Interviewer: The target is 50S ribosomal protein L33, with this sequence: MAFADKNPKGVTYYLHTMVVRLKGSGKKQTIYYFARKVGRNALDRVPSGYKVIHSRRTGLPLLKKG

The starting binder is an antibody Fv, numbered sequentially along each chain: VH: QVQLVQSGAEVKKPGSSVKVSCKASGGDFSFMFIHWVRQAPGQGLEWMGIIIIMLGKTYYNQRFKGRVTITADESTSTAYMELSSLRSEDTAVYYCARVATDTDPKLAIDVWGQGTLVTVSS VL: DIVMTQTPLSLSVTPGQPASISCRSSQSLLSSNGYTRLHWYLQKPGQSPQLLIYEVSNRDSGVPDRFSGSGSGTDFTLKISRVEAEDVGVYYCMQSLYISPTFGQGTKLEIK

Where does it sit?

Designer: Across the target's strands, over Met18, Val20, Ile31 and Tyr33, reaching the basic loop residues Lys23, Arg36 and Arg40. All structures here are computed, and each change in binding is a prediction model's assessment of the interface, not a measurement. Each variant is compared with the parent, the best design so far.

Interviewer: What happens with valine in place of VH Thr101 and proline in place of VL Tyr98?

Designer: Predicted binding is about the same, so the parent stays. Valine rests on target Tyr33 as threonine does. Proline only grazes target Val19, giving up tyrosine's packing on Val19, Arg21 and Lys28 and its hydrogen bond to Arg21. The contacts don't explain why that costs so little.

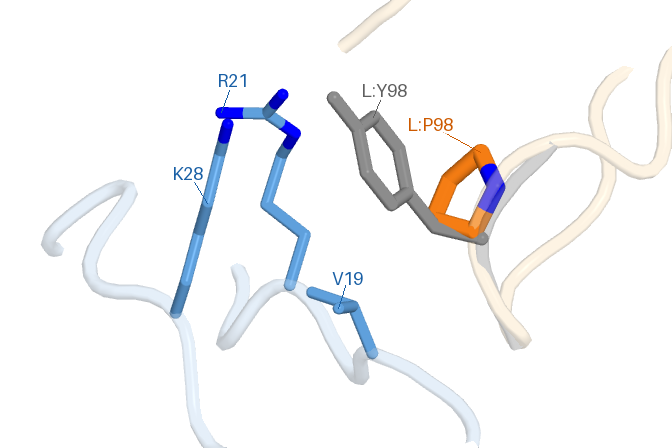
Proline in place of VL Tyr98 near target Val19, Arg21 and Lys28, with the old side chain gray, the new orange and the target blue. In every panel, a dashed line is a polar contact in that particular model; only those that persist from model to model count as bonds in the text.

Interviewer: And phenylalanine in place of VH Met54, with glutamine in place of VH Leu107?

Designer: The modelled interaction gets weaker. Phenylalanine keeps target Tyr33 but trades Phe34 and Leu60 for Leu62, while VH 107 makes little contact either way. VH Asp28 and Asp102 also lose their salt bridges to target Arg36, which may contribute.

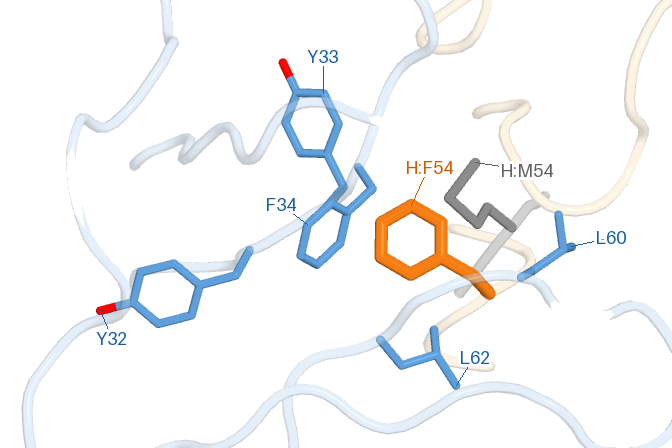
Phenylalanine in place of VH Met54, near target Tyr33, Phe34, Leu60 and Leu62.

Interviewer: Threonine in place of VH Asp102, and leucine in place of VL Ile99?

Designer: That variant is predicted to bind worse, and the model cannot place it reliably. Neutral threonine cannot reproduce aspartate's salt bridge to target Arg36, but the side chain against target Met18 and Val20 changes too, so the cause is open.

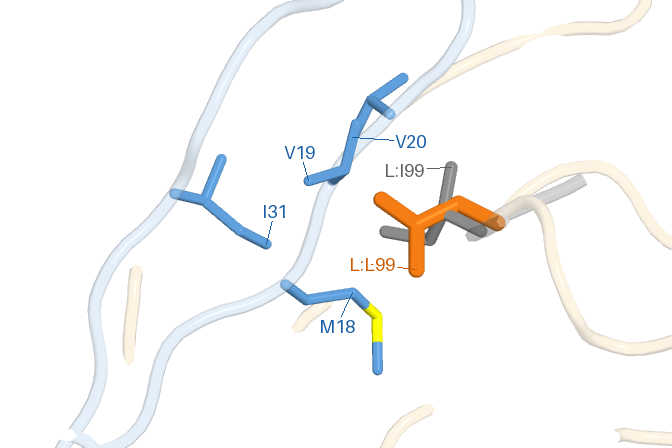
Leucine in place of VL Ile99, overlaid on the parent's pose, near target Met18, Val20 and Ile31.

Interviewer: What about methionine in place of VH Phe33 and phenylalanine in place of VH Leu55?

Designer: A large predicted loss, with no dependable structure. In the parent, VH Phe33 lies against target Met18 and Tyr33, and VH Leu55 against target Ile31. Both replacements are hydrophobic, so shape probably matters here.

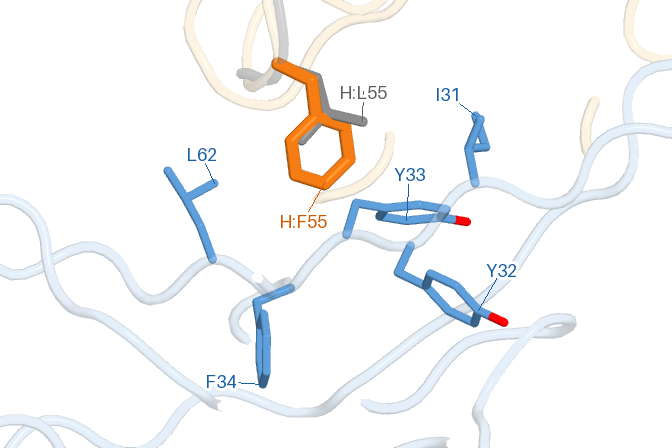
Phenylalanine in place of VH Leu55, overlaid on the parent's pose, near target Ile31 and Tyr33.

Interviewer: Valine in place of VH Thr101 again, now with glycine in place of VL Arg37?

Designer: This is predicted to bind better and becomes the parent. Valine keeps the contact with target Tyr33, while glycine gives up arginine's hydrogen bond to target Asn41. Removing a positive charge near target Arg40 may help, as may a less polar neighbour for Tyr33, but neither mutation is isolated.

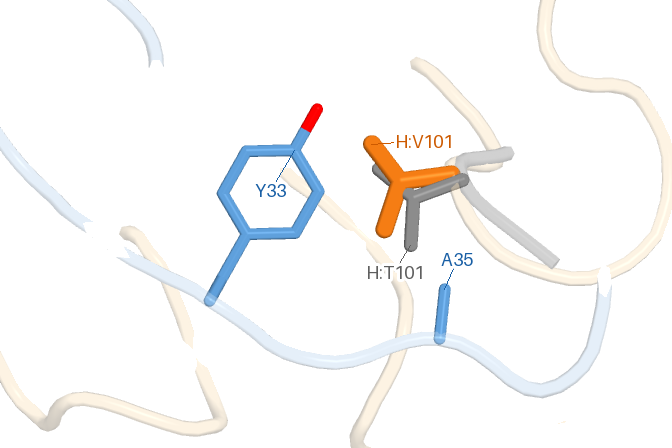
Valine in place of VH Thr101, near target Tyr33 and Ala35.

Interviewer: How about tryptophan in place of VH Phe31 and glutamate in place of VH Tyr59?

Designer: Predicted binding is far weaker, and the pose is uncertain. The parent's phenylalanine nestles among target Tyr13, Ala35, Arg36 and Leu60, where tryptophan may be too bulky. Its tyrosine hydrogen-bonds to target Gln29 and covers Val20 and Leu22, a greasy surface likely to suit a charge poorly.

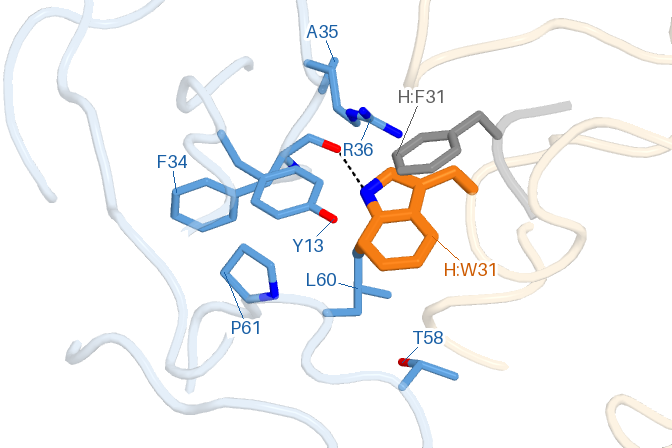
Tryptophan in place of VH Phe31, near target Tyr13, Ala35, Arg36 and Leu60.

Interviewer: Phenylalanine in place of VL Tyr98, with proline in place of VL Ser100?

Designer: It is less likely to bind, by the model. Phenylalanine retains target Arg21 but loses Val19 and the hydrogen bond to Lys28. Proline, which has no hydrogen to donate, drops serine's bond to the target Arg21 backbone. The whole pose shifts, making and breaking contacts elsewhere.

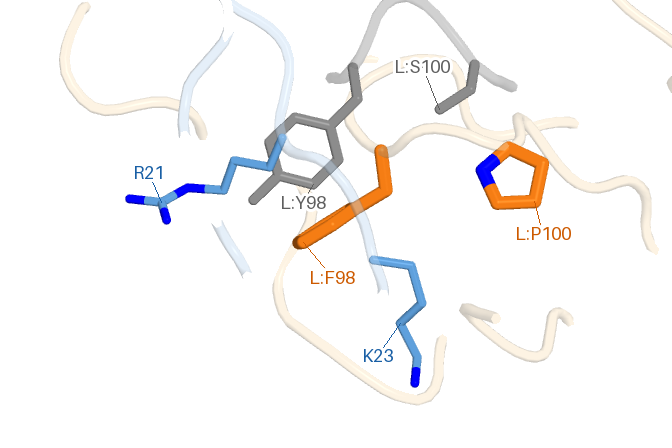
Phenylalanine in place of VL Tyr98 and proline in place of VL Ser100, near target Arg21 and Lys23, with the parent overlaid on the new pose.

Interviewer: And valine in place of VL Asn33, plus glutamine in place of VL Tyr35?

Designer: A predicted loss. Valine's side chain cannot make asparagine's hydrogen bond to the target Arg40 backbone. Glutamine still touches that arginine, though perhaps less effectively than a flat aromatic ring.

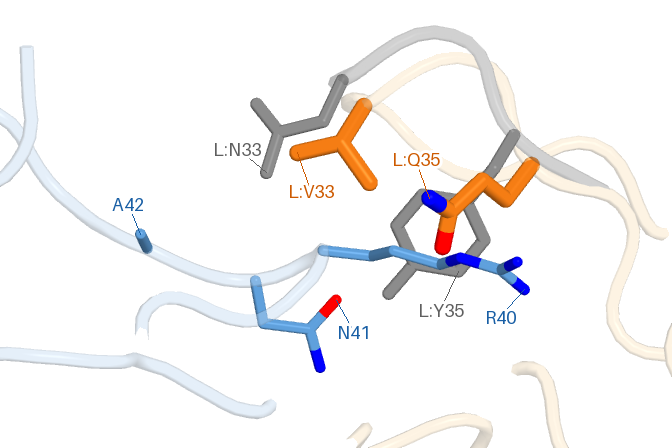
Valine in place of VL Asn33 and glutamine in place of VL Tyr35, near target Arg40, Asn41 and Ala42.

Interviewer: Threonine back in place of VH Val101, with asparagine in place of VL Ser100?

Designer: Predicted binding hardly moves, and the parent stays. Threonine still meets target Tyr33, and asparagine preserves the hydrogen bond to the target Arg21 backbone. Both positions seem to tolerate similar residues.

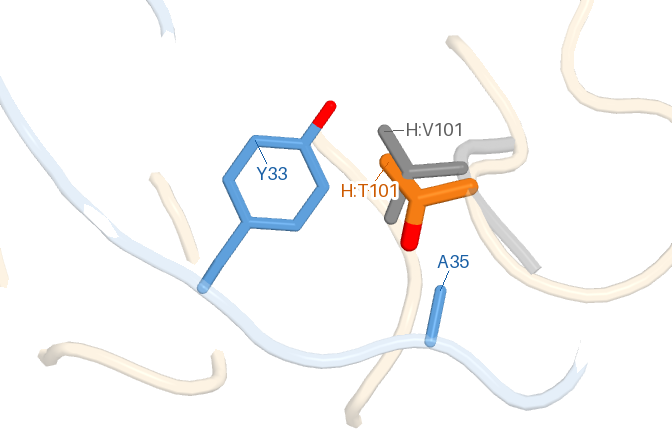
Threonine in place of VH Val101, near target Tyr33 and Ala35.

Interviewer: What does leucine in place of VL Ile99 do alone?

Designer: The modelled interaction gets stronger, and the mutation is carried forward. Leucine keeps the packing on target Met18 and Val20 and the backbone hydrogen bond with Val19, and adds Ile31. Branching farther from the backbone apparently fits this patch better. That also casts suspicion on losing VH Asp102 in the earlier pairing, though the parent differs.

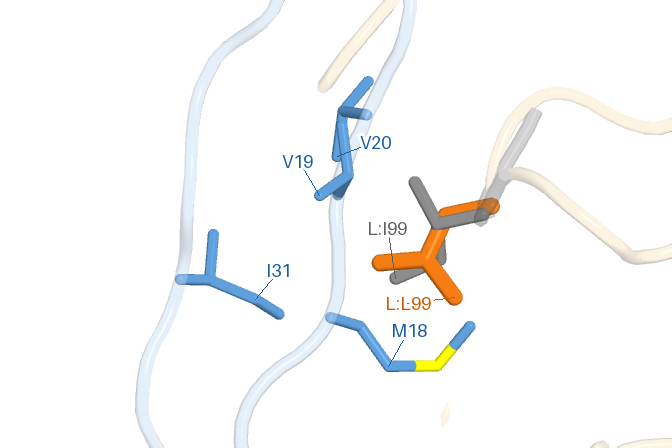
Leucine in place of VL Ile99, near target Met18, Val19, Val20 and Ile31.

Interviewer: Isoleucine in place of VH Asp102, and asparagine in place of VL Leu97?

Designer: The pair is predicted to bind far worse. Isoleucine makes a backbone hydrogen bond with target Arg36, but the salt bridges from VH 102 and Asp28 both vanish, as does some packing on target Ala35 and Ile31. VL 97 only brushes target Met18 in either form, so the lost charge is a plausible cause.

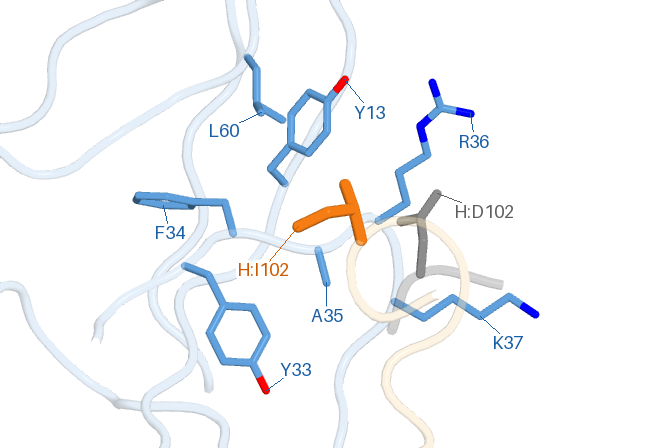
Isoleucine in place of VH Asp102, near target Ala35, Arg36 and Lys37.

Interviewer: What of glutamate in place of VH Leu55 and aspartate in place of VL Glu55?

Designer: By the model it is much less likely to bind, and no trustworthy pose emerges. Glutamate would put a charge against hydrophobic target Ile31, and the shorter aspartate may struggle to keep the salt bridge to target Arg40.

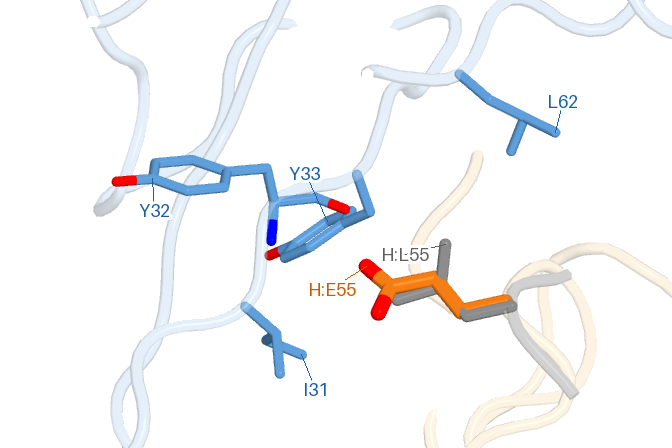
Glutamate in place of VH Leu55, overlaid on the parent's pose, near target Ile31 and Tyr33.

Interviewer: Glutamate in place of VH Asp28, with arginine in place of VL Leu99?

Designer: Predicted binding is much weaker, and the placement is unreliable. Glutamate retains the charge that pairs with target Arg36, so the likelier problem is arginine entering leucine's nonpolar spot among target Met18, Val20 and Ile31.

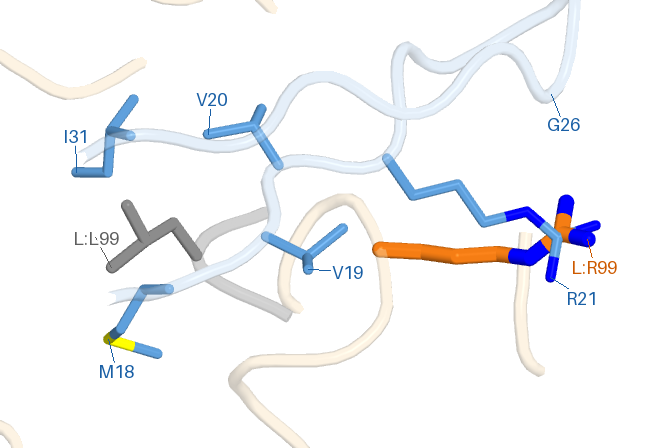
Arginine in place of VL Leu99, overlaid on the parent's pose, near target Met18, Val20 and Ile31.

Interviewer: And tryptophan in place of VH Asp102, with glutamate in place of VL Ser100?

Designer: The modelled interaction gets far weaker. Tryptophan lies against target Arg36 and bonds to it backbone to backbone, yet that arginine again loses its salt bridges. Glutamate touches target Arg21 without serine's hydrogen bond. Packing seems a poor substitute for these polar links.

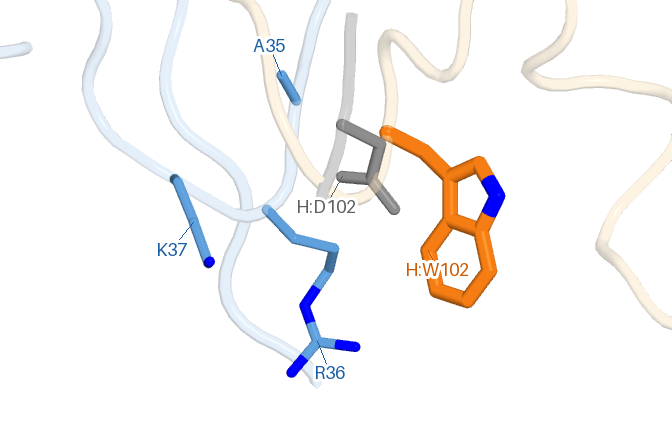
Tryptophan in place of VH Asp102, near target Ala35, Arg36 and Lys37.

Interviewer: Methionine in place of VH Leu107?

Designer: There is essentially no predicted change, so it isn't kept. Either hydrophobic side chain rests on target Met18. VH Tyr59 loses its hydrogen bond to target Gln29 at no evident cost.

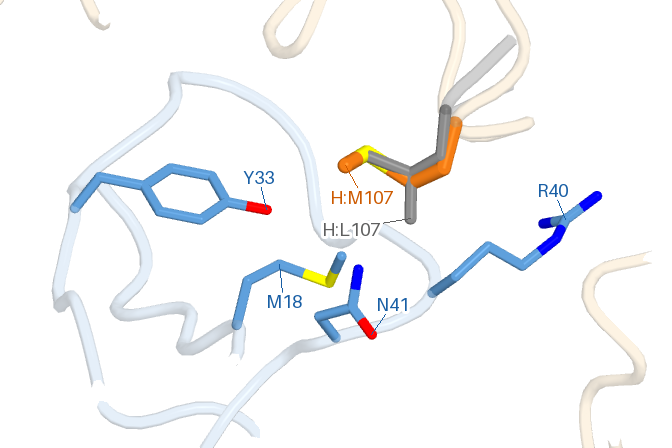
Methionine in place of VH Leu107, near target Met18 and Tyr33.

Interviewer: The same mutation, together with phenylalanine in place of VL Gly37?

Designer: A predicted gain, and both enter the parent. Methionine stays on target Met18. Where glycine has no lasting contact, phenylalanine lies against target Arg40, and VL Asn33 adds a hydrogen bond to the target Ala42 backbone. Since methionine alone changes little, the ring probably supplies the gain, as aromatic faces pair well with arginine.

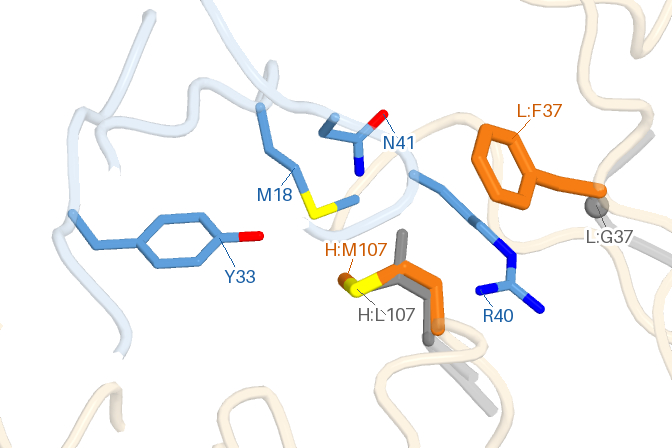
Methionine in place of VH Leu107 and phenylalanine in place of VL Gly37, near target Met18, Tyr33, Arg40 and Asn41.

Interviewer: What does phenylalanine in place of VH Leu55 do alone?

Designer: It is predicted to bind far worse. The ring meets target Tyr33 instead of Ile31, and VH Ile52 loses its hold on that isoleucine too. Leucine's shape seems important, and this mutation could account for the earlier loss when paired with methionine at VH 33.

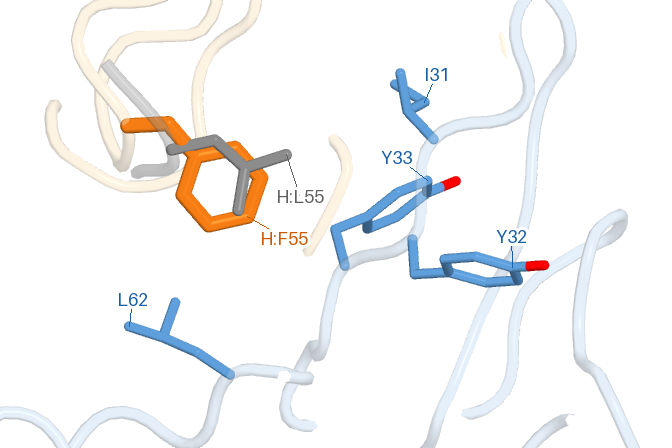
Phenylalanine in place of VH Leu55, near target Ile31, Tyr33 and Leu62.

Interviewer: Tryptophan in place of VL Asn33, and aspartate in place of VL Tyr35?

Designer: The predicted loss is large. Tryptophan keeps the hydrogen bond to the target Arg40 backbone and packs against Thr17, Arg40 and Asn41, while aspartate adds a salt bridge to Arg40. The tyrosine ring and the contacts with target Ala42 and Gly39 go, but that doesn't clearly explain so big a drop.

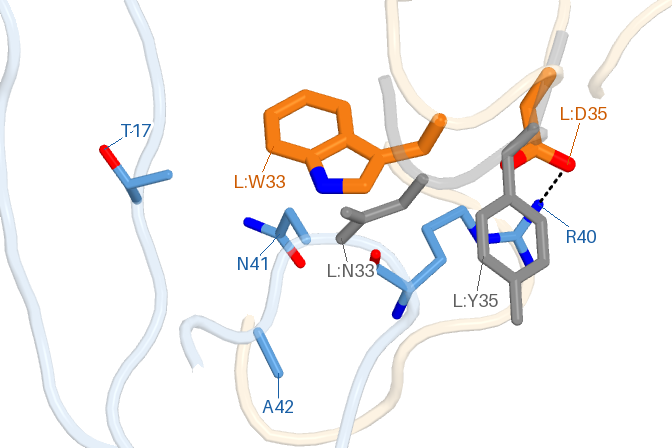
Tryptophan in place of VL Asn33 and aspartate in place of VL Tyr35, near target Thr17, Arg40, Asn41 and Ala42.

Interviewer: Which design comes out best overall?

Designer: The one carrying VH Val101 and Met107 with VL Phe37 and Leu99. It is predicted to bind far better than the start, with a confidently modelled interface: VH: QVQLVQSGAEVKKPGSSVKVSCKASGGDFSFMFIHWVRQAPGQGLEWMGIIIIMLGKTYYNQRFKGRVTITADESTSTAYMELSSLRSEDTAVYYCARVAVDTDPKMAIDVWGQGTLVTVSS VL: DIVMTQTPLSLSVTPGQPASISCRSSQSLLSSNGYTFLHWYLQKPGQSPQLLIYEVSNRDSGVPDRFSGSGSGTDFTLKISRVEAEDVGVYYCMQSLYLSPTFGQGTKLEIK

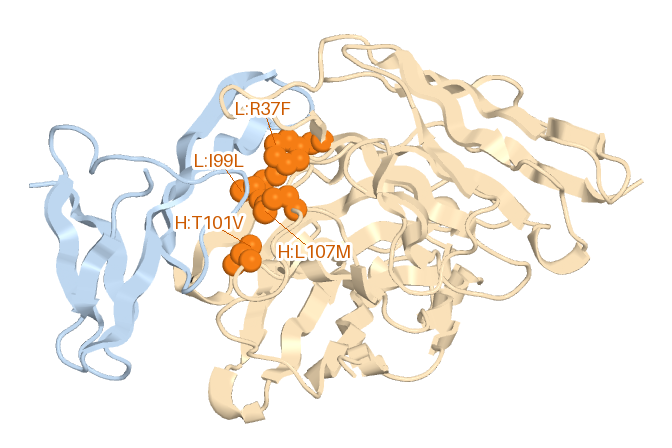
The final complex, with the target pale blue, the binder pale orange and side chains that differ from the start as orange spheres.

Interviewer: So what does this target want from a binder?

Designer: On its strands, the predictions favor well-fitted hydrophobic side chains: leucine at VL 99 against target Met18, Val20 and Ile31, and leucine at VH 55 against target Ile31. The aromatic VH Phe31, Phe33 and Tyr59 look worth keeping, though each is changed only in a pair. VH 101 and 107 appear to accept conservative swaps.

The target's arginines seem to want different partners. For Arg36, the predictions favor salt bridges from VH Asp28 and Asp102. For Arg40, they favor the rings of VL Tyr35 and Phe37 alongside VL Glu55, with VL Asn33 bonding to the loop's backbone. For the Arg21 backbone, they favor a small hydrogen-bond donor at VL 100.

They argue against putting charge on the hydrophobic patch, phenylalanine at VH 55, or removing the acid at VH 102. Added contacts alone do not ensure stronger predicted binding.